Editing a minibinder against a Sharpea hydrolase

An arginine sits in a surface loop of the target, a hydrolase from Sharpea, near a tyrosine, several histidines and a partly hydrophobic patch of helix. A helical minibinder of 65 residues is modelled against this site. Every structure and outcome here is computed, and nothing is measured.

Target sequence: MYIFLDIDGVLNTYNKHPANKRSIHSAHLIMLKKLIDETQAKIILISNWKFVPAALQECKLALESCHLHLDGITKDDMVHRGQGIIDYIHDHKIQNYVILDDDCFSDYNDELKRHLVLIDARYGLRPSDLHKAYKILIDEVPA

Starting binder: MDKDYKKMYKEILKEVLKNGKDEETIDYFREIVGDDMKSDGVDFSEEEVKEIYKIFDEKKKKLNQ

The two are predicted to dock like this:
């Protein structure tokens, strides 16, 4: 099971409340930890934070503070986030996954959209989002 | 769905409140949970919402003692 994880608007509210700190908020980390404990899902970073070494390190340290870690990072050009996810899924033969993103990128195809939990960036990750993510991760895929 | 949505929601609430170390974290979570309880498909009664806010108020009192 895999979680494709954005940061801004998911683990903070900076996009909608720029007066708030951009740093990852512990309330969202605790919620993410809950989902990981129940699913054992791997965390794959899709955020543009991956392009800035200091931001990527801040992400890693924040996850570590809740006993989490990145299991991988998608590769893209900041514009084609969906292609980065598709390539990662193909390369790792991923079957069960969820995307946690506050934005539905233009290259998110119908398959990716079925796995997307579109998060309201005003609030970031919330209990209702975790419930949707859990259902997507644990639902059986017909043979 | 086999899992009770309200039960899962309350478990998440308890986990954040248990691990919240300061008043800012409790206030942050309270703000985002309030609107979540009002969204379509989340069937909390007015009395259930009041009880959840009471839990937040009790946690904040403990932090200020």
């Amino acid at each position: 099971m895999y979680i494709f994880l954005d940061i801004d608007g998911v683990l903070n509210t900076y996009n909608k409340h720029p007066a708030n700190k951009r740093s990852i908020h512990s309330a969202h980390l605790i919620m993410l930890k809950k989902l990981i404990d129940e699913t054992q899902a791997k965390i794959i970073l899709i955020s543009n934070w991956k392009f800035v070494p200091a931001a990527l390190q801040e992400c890693k340290l924040a996850l570590e503070s809740c006993h989490l870690h990145l299991d991988g990072i998608t590769k893209d050009d900041m514009v084609h986030r969906g292609q980065g996810i598709i390539d990662y899924i193909h390369d790792h033969k991923i079957q069960n996954y969820v995307i946690l993103d506050d934005d539905c990128f233009s290259d998110y195809n119908d398959e990716l959209k079925r796995h997307l939990v579109l998060i309201d960036a005003r609030y970031g990750l919330r209990p209702s989002d975790l419930h949707k993510a859990y259902k997507i991760l644990i639902d059986e895929v017909p043979a | 769905m086999d899992k009770d949505y309200k039960k899962m929601y309350k478990e998440i609430l308890k986990e954040v409140l248990k691990n919240g170390k300061d008043e800012e974290t409790i206030d942050y979570f309270r703000e985002i949970v309030g609107d979540d309880m009002k969204s379509d498909g989340v069937d909390f009664s007015e009395e259930e919402v009041k009880e959840i806010y009471k839990i937040f108020d009790e946690k904040k009192k403990k932090l200020n003692q």

The binder's first helix lies across target I30, M31, P127 and H131, while its second runs from target H25 to R126 and S128. Each trial edits the parent, meaning the best design so far, and is compared with it.

How does predicted affinity change with E11Y, Y28Q and V42N? It falls sharply, and no reliable bound structure emerges. In the parent, E11 forms a salt bridge with target K34, Y28 lies against target H25, A27 and H28, and loop residue V42 grazes the target. Losing both a charge pair and an aromatic ring may be responsible.

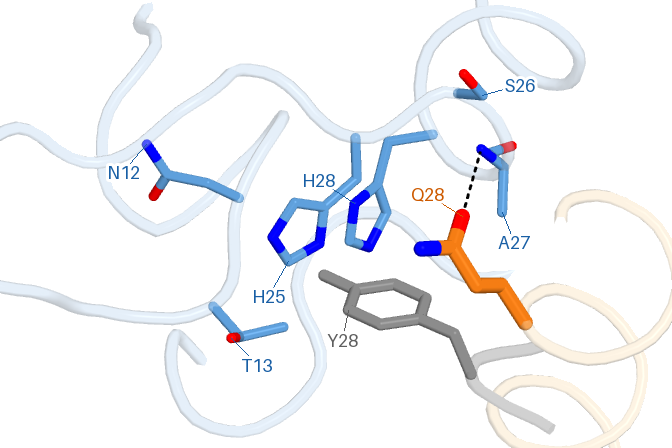
Y28Q near target H25, A27 and H28, with the old side chain gray, the new one orange and target residues blue. The close-ups each come from a single predicted structure, whose polar contacts are dashed; a bond that most other predictions lack is treated as absent in the text.

Would you expect Y5F and N19D to destabilise the complex? No, its stability likely stays about the same. F5 rests on target S128 and H131 just as the tyrosine does, suggesting that the hydroxyl is dispensable. D19 makes lighter contact with target I30 than the asparagine. The parent stays.

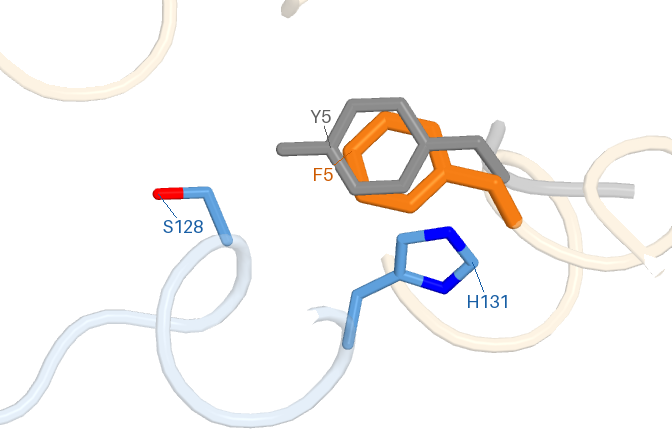
Y5F beside target S128 and H131.

Do Y9V and D35N make the binder stick better? No, predicted binding stays roughly where it is. The smaller V9 hardly reaches target P127, and neutral N35 keeps its contact with target Y123 but loses the salt bridge to R126. Neither the ring nor this charge seems essential, and the starting design remains the parent.

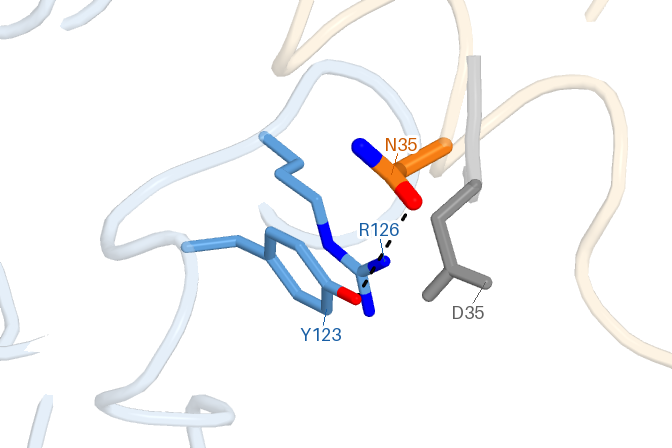
D35N beside target Y123 and R126.

What do M1Q and I32D do to predicted affinity? It falls. The first residue loses its faint contact with the target. I32 lies against target Y123 and R126, whereas D32 leaves R126 and pairs with target K16 as the binder shifts. The new salt bridge may be a poor trade for hydrophobic packing.

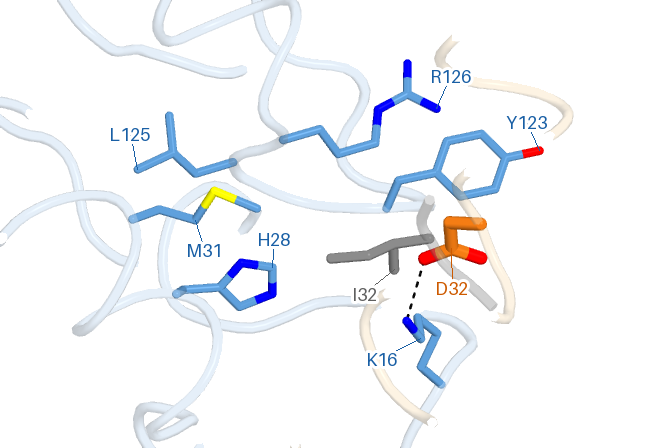
I32D with target K16, Y123 and R126.

Are Y5F, Y28W and I32L likely to destabilise the complex? No, they likely stabilise it greatly, and this design becomes the parent. W28 gives up the tyrosine's hydrogen bond to target H28 and its contact with H25, but keeps packing on A27 and H28 and reaches H17 and P18. L32 still covers target Y123 and R126, and F5 keeps target H131. The broader tryptophan ring is a plausible cause, though no edit is tested alone.

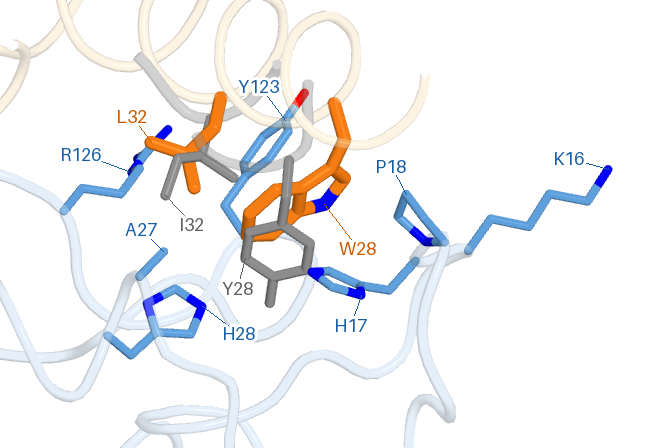
Y28W and I32L among target H17, P18, H28, Y123 and R126.

Does the binder hold on better with N19D and S39V? No, predicted binding is much worse. D19 loses target I30, and V39 loses the serine's light touch on target R126 and S128. The binder shifts, and its W28 slips off target H17. These edge contacts do little to explain so large a drop.

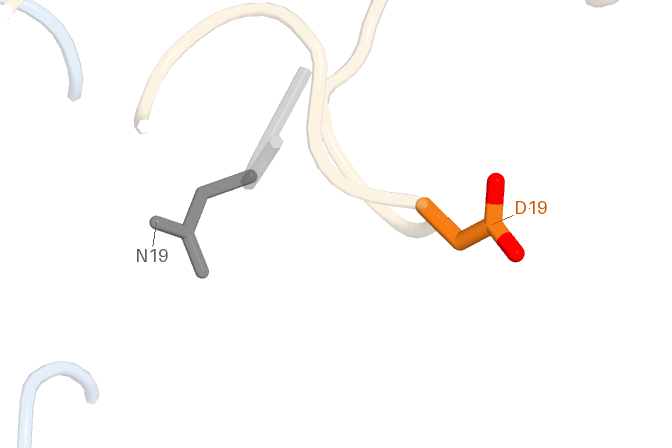
N19D with the old binder laid onto the new pose and no target residue near enough to draw.

Where does predicted affinity go with L13I, S39V and K59R? It rises, and all three edits are carried forward. V39 brushes target K132 as well as R126 and S128, while neither I13 nor R59 makes lasting contact. Elsewhere, binder F5 gains target L130 and binder M8 gains target E38. The first helix may be better seated, but the edited residues' own contacts offer little explanation.

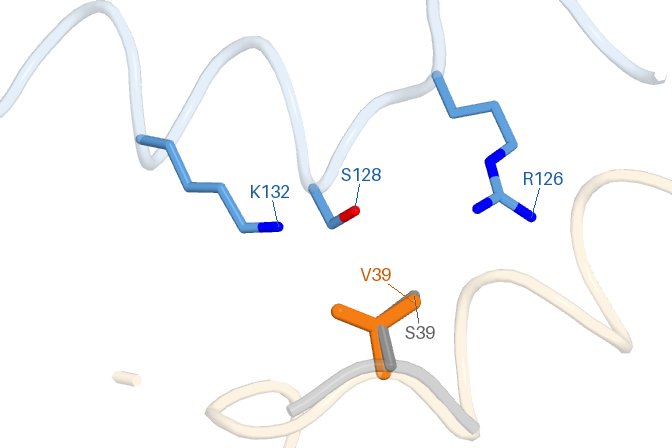
S39V near target R126, S128 and K132.

Should N19D and M37L destabilise the complex? No, it is likely stabilised, giving a new parent. D19 hydrogen-bonds to target S26 and rests on I30, as N19 does in the preceding parent. Position 37 stays clear of the target, but binder V39 settles onto target S128, so the gain may be indirect. N19D and S39V, unfavorable as a pair earlier, now coexist in a better design, so their surroundings seem to matter.

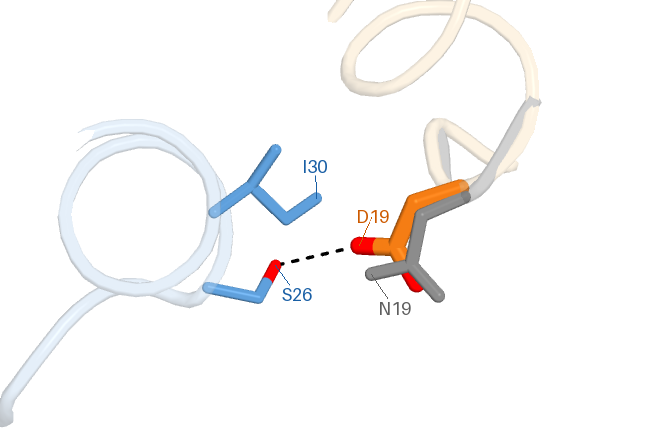
N19D beside target S26 and I30.

Do V16F and W28Y tighten binding? No, it is predicted to weaken greatly. F16 touches the same target residues as the valine, A27 and I30. Y28 hydrogen-bonds to target H28 but loses the tryptophan's reach to K16, H17 and P18. That lost coverage is a likely cost, although the bulkier F16 may contribute.

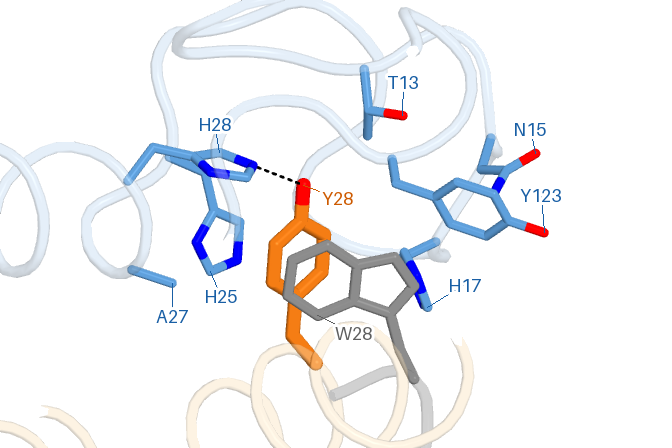
W28Y with target H17, H25, A27 and H28.

How does predicted affinity respond to D35W and D36W? It drops steeply. Both aspartates form salt bridges with target R126, and D36 also hydrogen-bonds to the side chain and backbone of target S128. The tryptophans lose these bonds, with W35 resting on target Y123 and W36 reaching H28 and M31 as the binder moves. Bulky rings appear to be poor substitutes for this polar network.

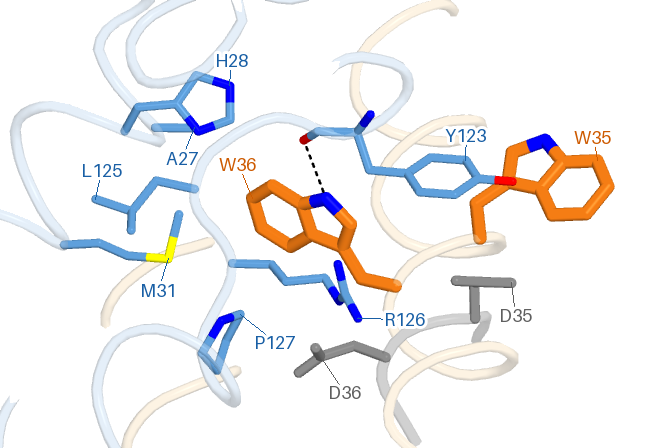
D35W and D36W among target H28, M31, Y123 and R126.

Would M8R, Y9I and E11Q leave the complex less stable? Yes, it is likely far less stable. R8 trades the methionine's packing on target K34 and E38 for a salt bridge to E38 and a hydrogen bond to H131. I9 keeps target P127, but neutral Q11 loses the salt bridge to target K34. The new polar bonds apparently fail to offset the losses, though no one edit can be blamed.

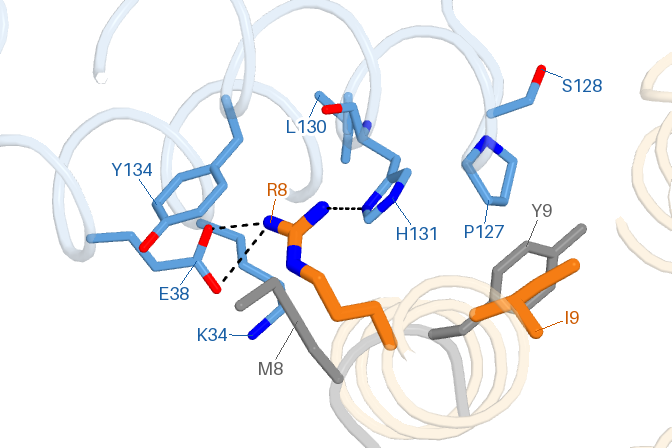
M8R and Y9I near target K34, E38, P127 and H131.

Is binding improved by F5Y and W28Y? No, it is predicted to be much worse. Y5 keeps target H131 but leaves L130, Y28 lets go of the target's K16 to P18 stretch, and the binder shifts. Since the two rings at position 5 seem interchangeable in the earlier trial with N19D, the loss of tryptophan is the stronger suspect.

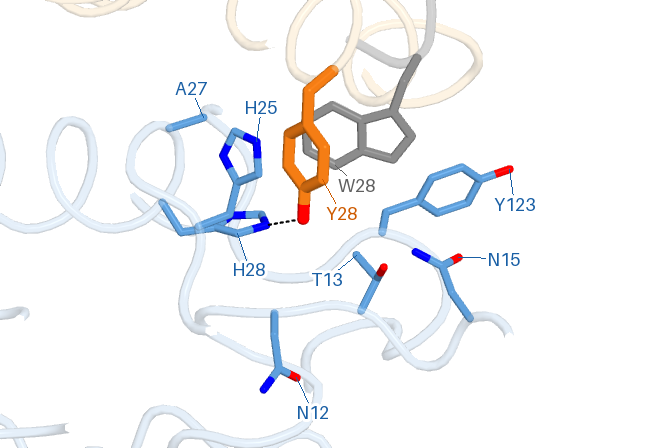
W28Y beside target H25, A27 and H28.

What happens to predicted affinity with I12W, E31M and V42G? It falls sharply, leaving no dependable model of the complex. The parent's I12 nestles among target M31, K34 and P127, where tryptophan may be too large. Binder E31 and V42 only skim the target, although glycine could also loosen the binder's loop.

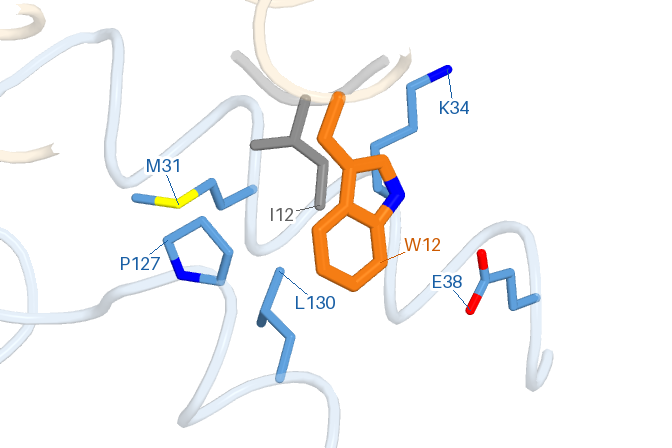
I12W among target M31, K34 and P127.

Would you expect D19Q, L32I and D36N to unsettle the complex? Yes, it is likely destabilised severely, with no convincing placement for the binder. The edits lengthen the partner of target S26, alter the branching against target Y123 and remove a charge facing target R126. The starting design accommodates I32, so the other edits seem likelier causes.

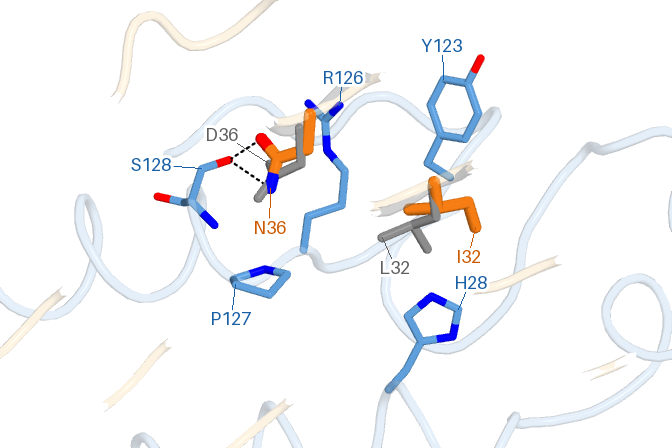
L32I and D36N near target Y123, R126 and S128.

Do E11D, E31A and D36E help the binder stick? No, predicted binding is far worse, and the binder's position is uncertain. A31 removes a side chain that only grazes target K16 and Y123. The other edits keep their charge but change their reach, which may spoil the parent's salt bridges to target K34 and R126.

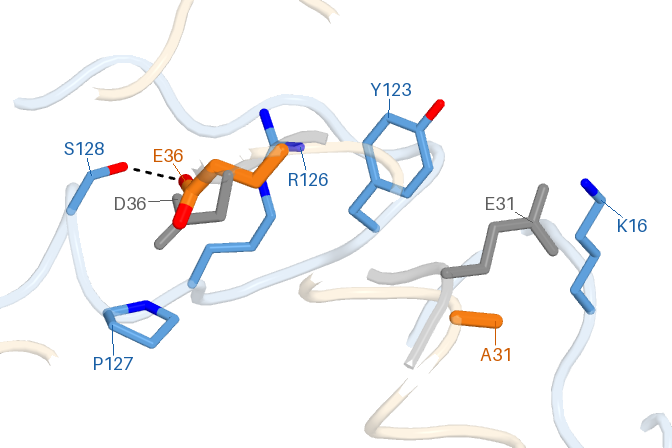
E31A and D36E near target K16, Y123, R126 and S128.

How does predicted affinity move with L32N and D36E? It plunges, with no trustworthy bound structure. Asparagine puts a polar group where leucine covers target Y123 and R126, and glutamate may be too long for the aspartate's bonds to target R126 and S128. Either could account for the result.

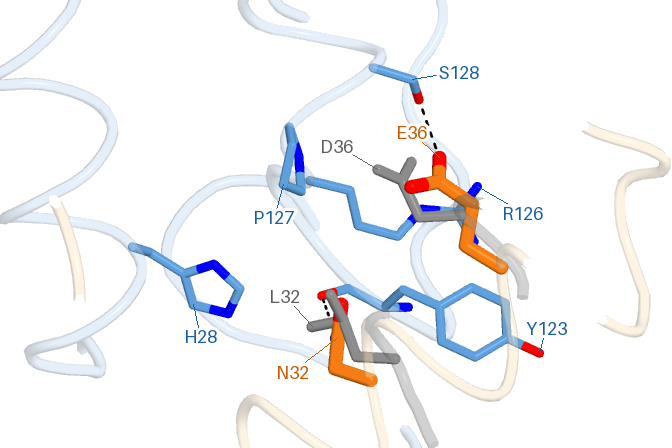
L32N and D36E near target Y123, R126 and S128.

Are W28E and V42I expected to destabilise the complex? Yes, it is likely destabilised. E28 makes no lasting contact where tryptophan spans target K16, H17, P18, H25, A27 and H28. I42 packs more closely on target S128 than the valine, but apparently cannot make up for the missing ring.

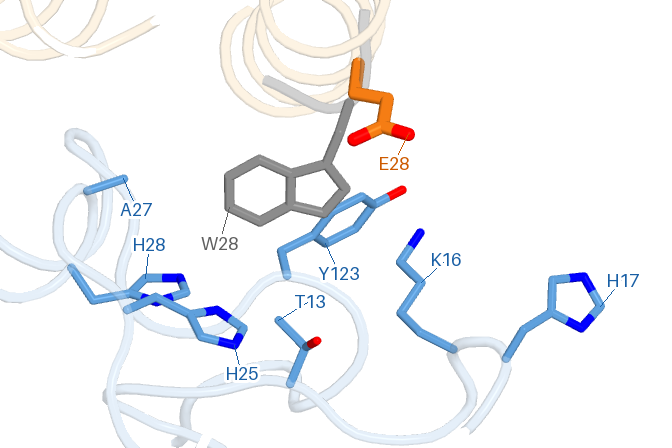
W28E with target K16, H17, H25 and H28.

Do D19Q, W28Y and D36N give a firmer grip? No, predicted binding is much weaker, and the binder shifts. Q19 keeps target I30 but loses the hydrogen bond to S26, while Y28 gives up target K16, H17 and P18. N36 retains the hydrogen bonds to target S128 without the salt bridge to R126. These losses may add up.

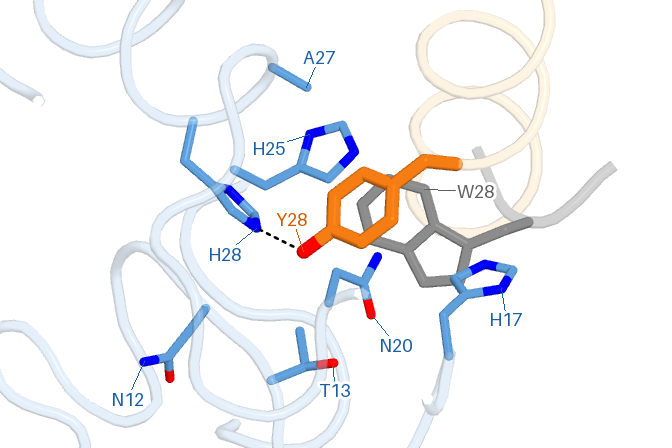
W28Y near target H17, H25, A27 and H28.

The best design overall is the parent formed by adding N19D and M37L. It also carries Y5F, L13I, Y28W, I32L, S39V and K59R, and is predicted to bind far better than the start, with a confidently modelled interface.

Final binder: MDKDFKKMYKEIIKEVLKDGKDEETIDWFRELVGDDLKVDGVDFSEEEVKEIYKIFDERKKKLNQ

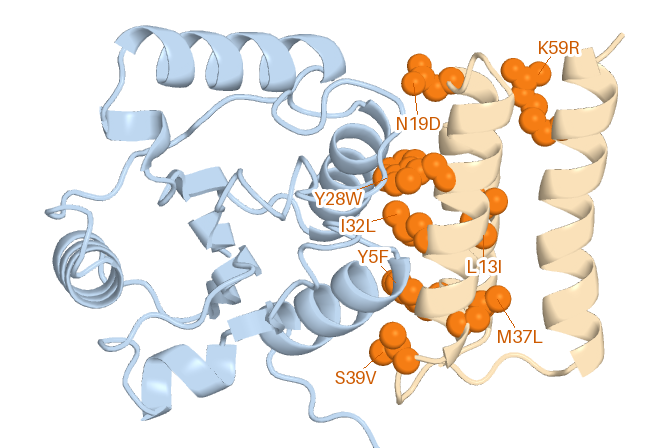
The final complex, with the target pale blue, the binder pale orange and side chains that differ from the start as orange spheres.

The predictions favor a second helix with tryptophan at binder position 28, spanning the target's K16 to P18 stretch and H28, and a branched hydrophobic residue at 32 against target Y123 and R126. They favor aspartate at 36, whose charge and short reach suit target R126 and S128, while the charge at 35 appears less important.

On the first helix, the favored designs have a ring at 5 against target H131, methionine at 8 and glutamate at 11 beside target K34, isoleucine at 12 against target M31 and P127, and a short polar residue at 19 near target S26. Because edits come in groups, each preference is an inference. The predictions argue against smaller residues at 28, polar ones at 32, large rings at 12 or 16, and replacing E11 or D36, even with another acid.